Reading a nanobody interface on a cupredoxin-like domain

A valine on one of the target's strands stands out at this site, a nonpolar side chain in a patch rich in threonine and glutamate. The target is an EfeO-type cupredoxin-like domain-containing protein from Ascidiaceihabitans, possibly just one domain of it, and the binder is a nanobody. All structures and effects here are computed predictions, with no experiment to confirm them.

Target: MLRKIACLAAVAGAFISTPTYAAEHNILVLPTAYFPQTSYVSAGDTLEFANSSLETITVTSVDGEWTTGPLGPEQSATIVVTAGMSRDFIHEGVTDENGDPAVTGIIEFGSAPLK

Starting nanobody: DVQLVESGGGLVQAGGSLRVSCAASGRTSSINLMGWFRQAPGKEREFVAAILLGLDVTYYADSVKGRFTISRDSAKNTVYLQMNSLKPEDTAVYYCAAVGLNGNVIQHNDAEYDYWGQGTQVTVSS

Co-folded model of the target and the binder:
Amino acid sequence: MLRKIACLAAVAGAFISTPTYAAEHNILVLPTAYFPQTSYVSAGDTLEFANSSLETITVTSVDGEWTTGPLGPEQSATIVVTAGMSRDFIHEGVTDENGDPAVTGIIEFGSAPLK
Amino acid sequence: DVQLVESGGGLVQAGGSLRVSCAASGRTSSINLMGWFRQAPGKEREFVAAILLGLDVTYYADSVKGRFTISRDSAKNTVYLQMNSLKPEDTAVYYCAAVGLNGNVIQHNDAEYDYWGQGTQVTVSS
């Protein structure tokens, strides 16, 4: 009985990765901005949105896929990063004179740009 | 609908450990986030920890991070809060809470949770 297995070809798609700890990202929700505006993430990371204003602010993805719900002053919620998630987010219902979102933020997969 | 029942509260000395449990029953397939809140006398109810059941992602309030661990047993629809290195300021009624399919969000605000248990008392003596 021949039990020789050609393991080299079977491993072509195998990816040996180092253990990865999910990173925790903090985003301040301000009346007119997110700080930082762009968060650089990997799937499995978390994004904590914390309202640092005196207003109730809801953070929502542009397409409505995800939302923090209403955040009163000093309240927060955590969004879990998934590979297919919507990457642009806004202050819900806050628009400029043209009806476009006035306050925007961005999720980018990968590392922050070097200097 | 969904019922939540806490158990495991009690009296413990400072520095000690205690585990509280929350059993969910009823239409449990409709919930995807379970968490713990606590209310000390004269204080507002505050977030403690939550677990997003589909992804098994956990989140902790800063005051308990590193000391408390939330976990679950999916076979029993039960969520646990293991509380270590307990302090007198951890004394409170601990409430289990749950909410339905909200995707990938862990809610920190009690107003966003639809289902609540009756609470279990945890008392930490000095």

Numbering is sequential along each chain. The valine is target Val80, met by the binder's CDR2, while CDR3 pairs backbone to backbone with the same strand. Framework Lys65 forms a salt bridge with target Glu24. Each mutant is compared with the template, the best design so far. Replacements are always in the binder, and the residues they touch belong to the target.

Q: CDR2 Val57 rests on Val80, while in CDR3 Gln107 hydrogen-bonds to the Thr68 backbone and Asn109 to Gln75. What comes of Val57 to Leu, Gln107 to Leu and Asn109 to Val?

A: The set is predicted to be severely damaging, and no reliable pose emerges. Leucine and valine side chains cannot make hydrogen bonds, a plausible cause, though Leu57 may contribute.

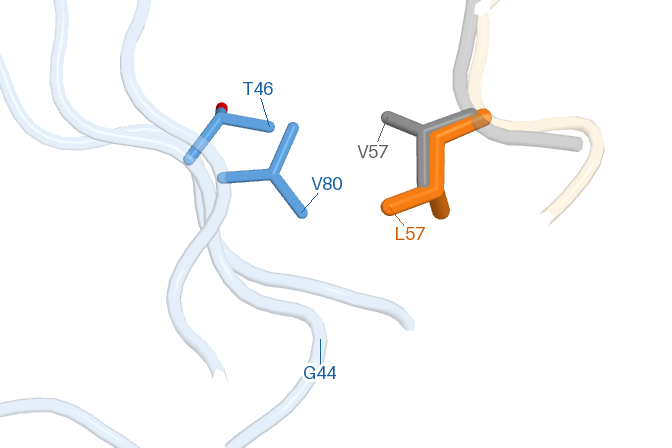
Val57 to Leu, overlaid on the template's pose near Gly44, Thr46 and Val80, with the old side chain gray, the new one orange and target residues blue. The close-ups each come from a single predicted structure, whose polar contacts are dashed; the description keeps to bonds found in a majority of the models.

Q: Asn102 in CDR3 has no lasting contact with the target. How does Asn102 to Gln fare?

A: It is predicted to be beneficial and becomes the template. The longer amide also makes no consistent contact, so the interface leaves the gain unexplained.

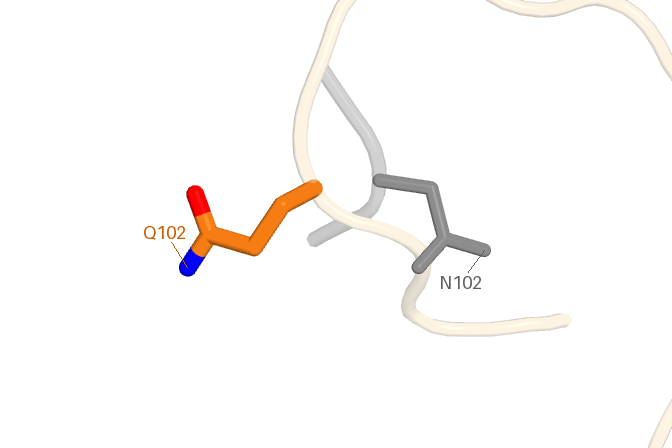
Asn102 to Gln, with no target residue near enough to draw.

Q: Glu112 in CDR3 only grazes Pro70. What does Glu112 to Met do?

A: This replacement is predicted to be highly deleterious, leaving the pose uncertain. So faint a contact hardly explains that; the acidic group may help shape CDR3.

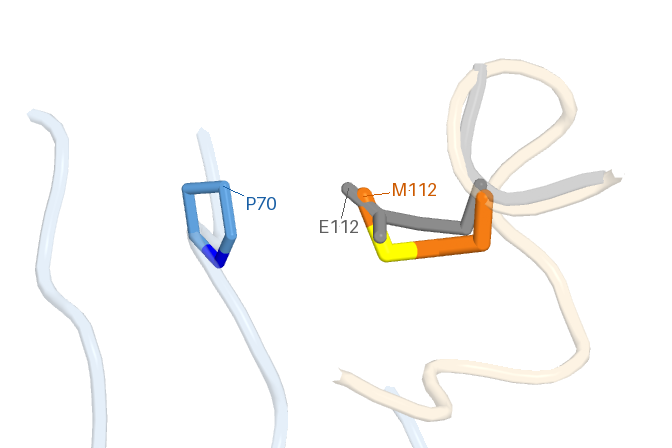
Glu112 to Met beside Pro70, overlaid on the template's pose.

Q: CDR2 Tyr59 hydrogen-bonds to Glu48 and lies against Thr78. CDR3 Ile106 pairs with the Thr78 backbone and touches Val80, and Gln107 bonds to Thr68. What about Tyr59 to Lys, Ile106 to His and Gln107 to Asn?

A: Together they are predicted to be very damaging, and the binder cannot be placed with confidence. Lysine could complement Glu48 but lacks a ring, histidine adds polarity beside Val80, and asparagine may fall short of Thr68.

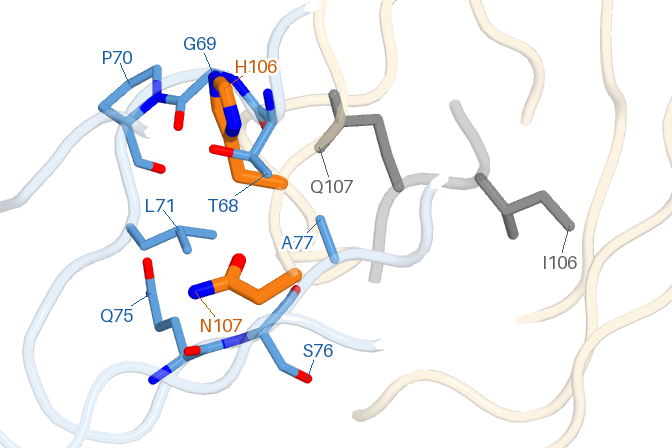
Ile106 to His and Gln107 to Asn, overlaid on the template's pose near Thr68, Pro70 and Ala77.

Q: CDR2 Leu52 leans on Val80, and CDR3 Asn104 bonds to that residue's backbone through both main chain and side chain. How do Leu52 to Gln and Asn104 to Asp turn out?

A: The pair is predicted to be strongly deleterious, with no dependable pose. Glutamine is a polar partner for valine, and aspartate cannot donate a hydrogen bond as the amide can. Either could be responsible.

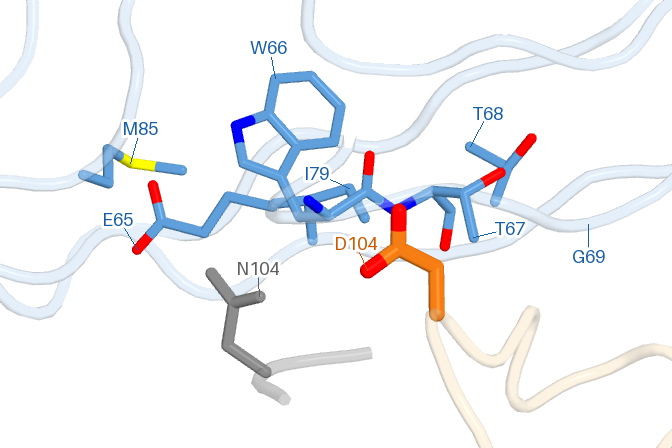
Asn104 to Asp, overlaid on the template's pose near Trp66, Ile79 and Met85.

Q: In the template, CDR2 Leu55 also touches Val80, as does Ile106, while Tyr59 meets Glu48 and Thr78. What follows from Leu55 to Asn, Tyr59 to Gln and Ile106 to Gln?

A: This mutant is predicted to be severely damaging and finds no settled pose. Amides in place of these larger nonpolar surfaces probably cover Val80 and Thr78 poorly.

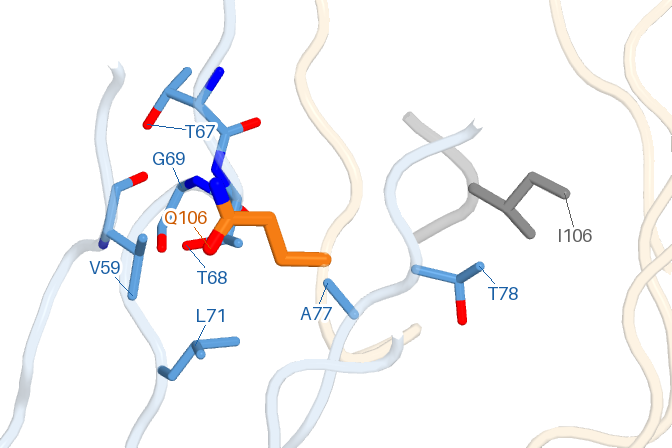
Ile106 to Gln, overlaid on the template's pose near Thr68, Ala77 and Thr78.

Q: Val57 and Asn104 both meet Val80, one by packing and the other by hydrogen bonding. What is the effect of Val57 to Tyr with Asn104 to Val?

A: The combination is predicted to be highly deleterious, and its pose is doubtful. Tyrosine may be too bulky here, and valine gives up the side-chain bond to the target's backbone.

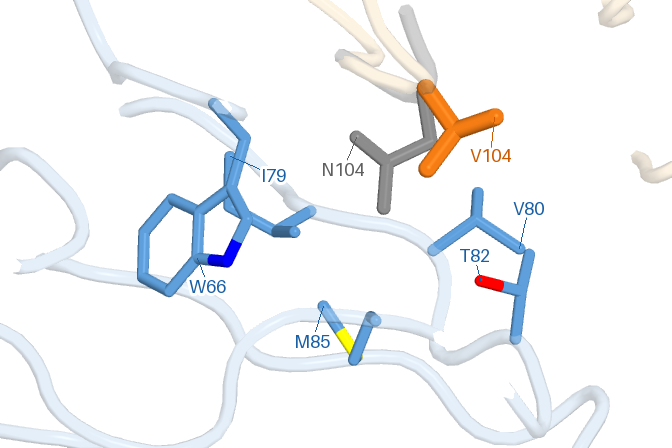
Asn104 to Val near Trp66, Ile79, Val80 and Met85.

Q: Ala111 in CDR3 makes no regular target contact. What happens with Ala111 to Gly?

A: On this template it is predicted to be very damaging, with no trustworthy pose. Contacts offer no explanation, although glycine might loosen the loop.

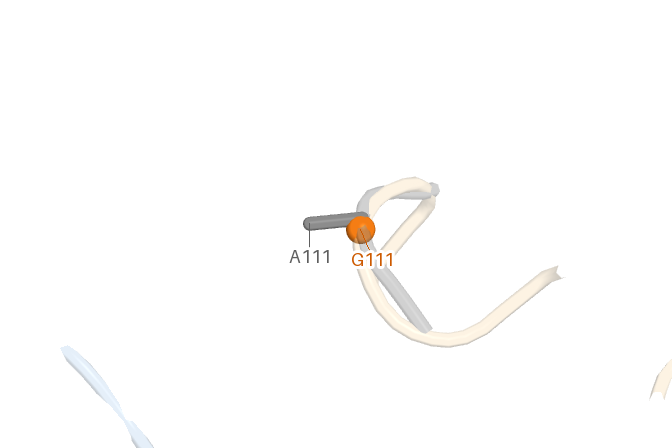
Ala111 to Gly, overlaid on the template's pose, with no target residue in range.

Q: Met34 in CDR1, Gly54 in CDR2 and Leu101 in CDR3 all lack steady target contacts. What do Met34 to Val, Gly54 to Leu and Leu101 to Gly do?

A: As a group they are predicted to be advantageous, and all enter the template. None of the new residues engages the target consistently. However, Tyr59 now reaches Thr46, and Gln102 rests on Thr67 and bonds to its backbone, while binder His108 loses its bond to the Ser76 backbone. The loops may have resettled, but no single replacement can be credited.

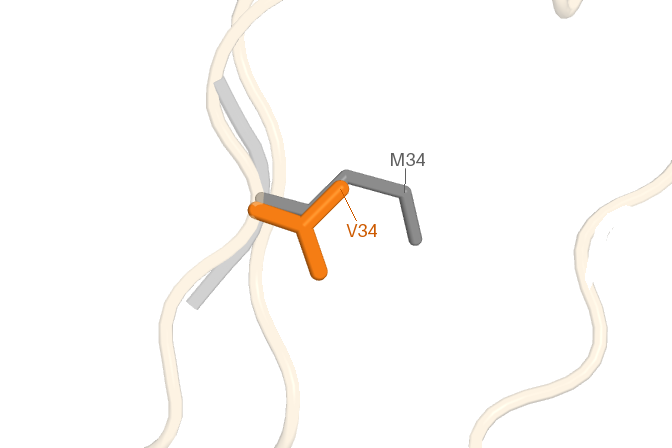
Met34 to Val, with no target residue close by.

Q: Leu55 now lies against Val80 and Thr82, and Asn104 both touches Val80 and bonds to it. How do Leu55 to Ser and Asn104 to Val fare?

A: They are predicted to be strongly deleterious, and the pose becomes unreliable. Serine probably covers less of Val80, and position 104 again lacks its amide.

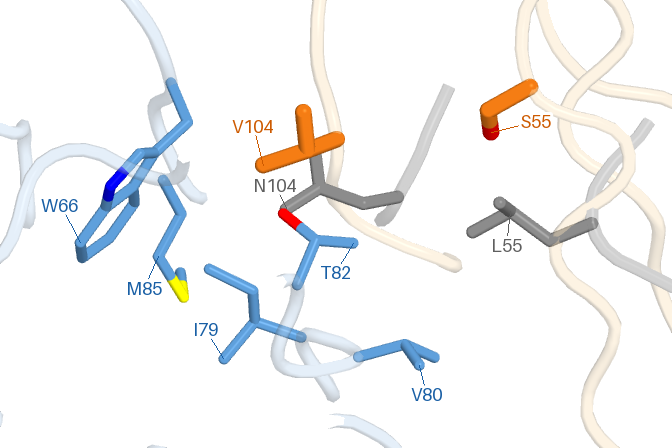
Asn104 to Val and Leu55 to Ser near Ile79, Val80 and Thr82.

Q: CDR3 His108 sits against Glu48, Ser76 and Ala77 and hydrogen-bonds to Ser76 and Thr78, while Glu112 brushes Pro70. What comes of His108 to Lys with Glu112 to Ala?

A: The mutant is predicted to be severely damaging. Lys108 keeps the bonds to Ser76 and Thr78 and gains a salt bridge with Glu48, but no longer touches Ala77. Tyr59 loses its Glu48 bond and its Thr46 contact, and Ala112 has no steady partner. Lysine may compete with Tyr59 for Glu48, though losing Glu112 could matter just as much.

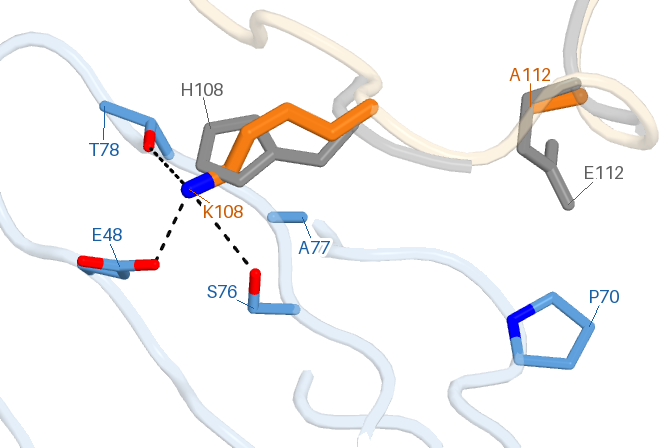
His108 to Lys and Glu112 to Ala near Glu48, Pro70, Ser76 and Thr78.

Q: Val57 and Ile106 touch Val80, and Tyr59 spans Thr46, Thr78 and Glu48. What about Val57 to Ile, Tyr59 to Phe and Ile106 to Val?

A: Though chemically conservative, these are predicted to be highly deleterious. Phe59 keeps both threonines and reaches Val80, but has no hydroxyl for Glu48. Val106 retains the backbone pairing with Thr78, yet it and Leu52 lose touch with Val80, which Ile57 only skims. The missing bond and the altered fit are both likely costs.

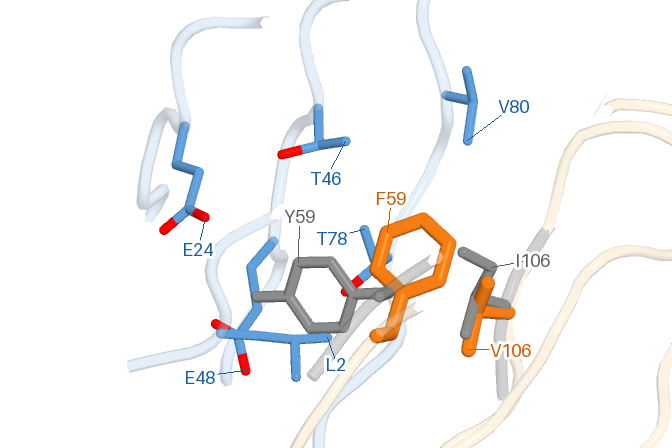
Tyr59 to Phe and Ile106 to Val near Thr46, Glu48, Thr78 and Val80.

Q: Leu52 and Val57 rest on Val80, with Glu112 at the edge of Pro70. How do Leu52 to Val, Val57 to Thr and Glu112 to His turn out?

A: This set is predicted to be very damaging, and no clear pose is found. Shorter or more polar side chains may suit Val80 poorly, and Glu112 is again removed.

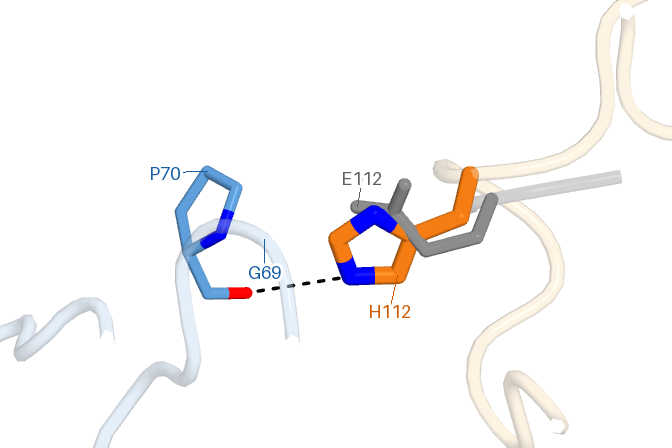
Glu112 to His near Gly69 and Pro70.

Q: Gln102 lies against Thr67 and bonds to its backbone, while Ala111 has no stable contact. What is the effect of Gln102 to Phe with Ala111 to Gly?

A: The pair is predicted to be neutral, so the template stands. Phe102 gives up the hydrogen bond but spreads over Glu65, Trp66 and Thr67, perhaps an even trade. Gly111 has no steady contact, and its earlier harm is not apparent here.

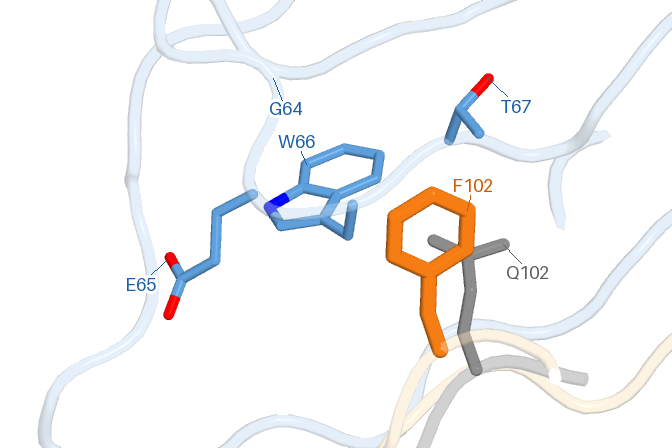
Gln102 to Phe near Glu65, Trp66 and Thr67.

Q: Neither Gly103 nor Ala111 in CDR3 holds a contact with the target. What do Gly103 to Ala and Ala111 to Gly do?

A: Together they are predicted to be beneficial, and both are kept. Neither gains a lasting contact, so any reason is a guess; shifting flexibility along CDR3 may help. The effect of Gly111 seems to depend on the surrounding sequence.

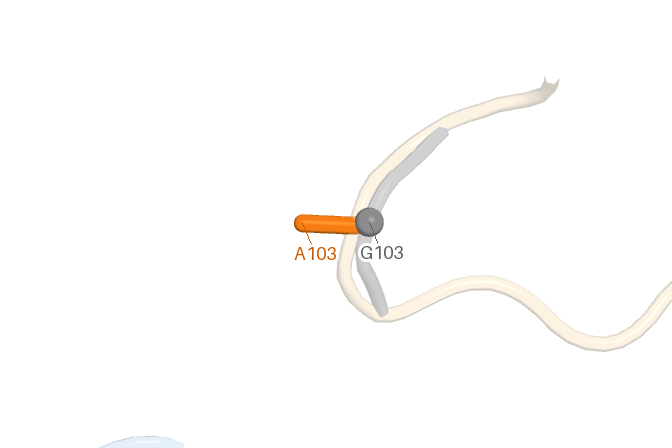
Gly103 to Ala, with no target residue near enough to show.

This last mutant is the best overall, predicted to be far better than the start and with a confidently modelled interface. It carries Met34 to Val, Gly54 to Leu, Leu101 to Gly, Asn102 to Gln, Gly103 to Ala and Ala111 to Gly.

Final nanobody: DVQLVESGGGLVQAGGSLRVSCAASGRTSSINLVGWFRQAPGKEREFVAAILLLLDVTYYADSVKGRFTISRDSAKNTVYLQMNSLKPEDTAVYYCAAVGGQANVIQHNDGEYDYWGQGTQVTVSS

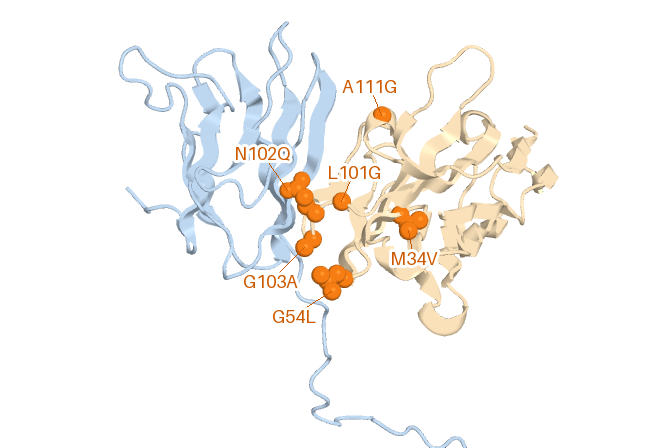
The final complex, with the target pale blue, the binder pale orange and side chains that differ from the start as orange spheres.

The predictions favor a binder that pairs its CDR3 backbone with target Thr78 and Val80 through Ile106 and Asn104, and covers Val80 with nonpolar Leu52, Leu55 and Val57. They favor an amide at 104, a ring and hydroxyl at 59 for Thr46, Thr78 and Glu48, and histidine at 108 for Ser76 and Thr78. Binder Val105 rests on target Ile79, Gln107 and Asn109 supply hydrogen bonds to Thr68 and Gln75, and Lys65 complements Glu24. Position 102 appears to accept an amide or an aromatic ring beside Thr67.

They disfavor polar or resized side chains around Val80, stripping hydrogen-bonding groups from the interface, and giving up Glu112. Most of these warnings rest on combined replacements and cannot be pinned on one position. Every predicted gain comes from loop positions that had no steady target contact when they were changed.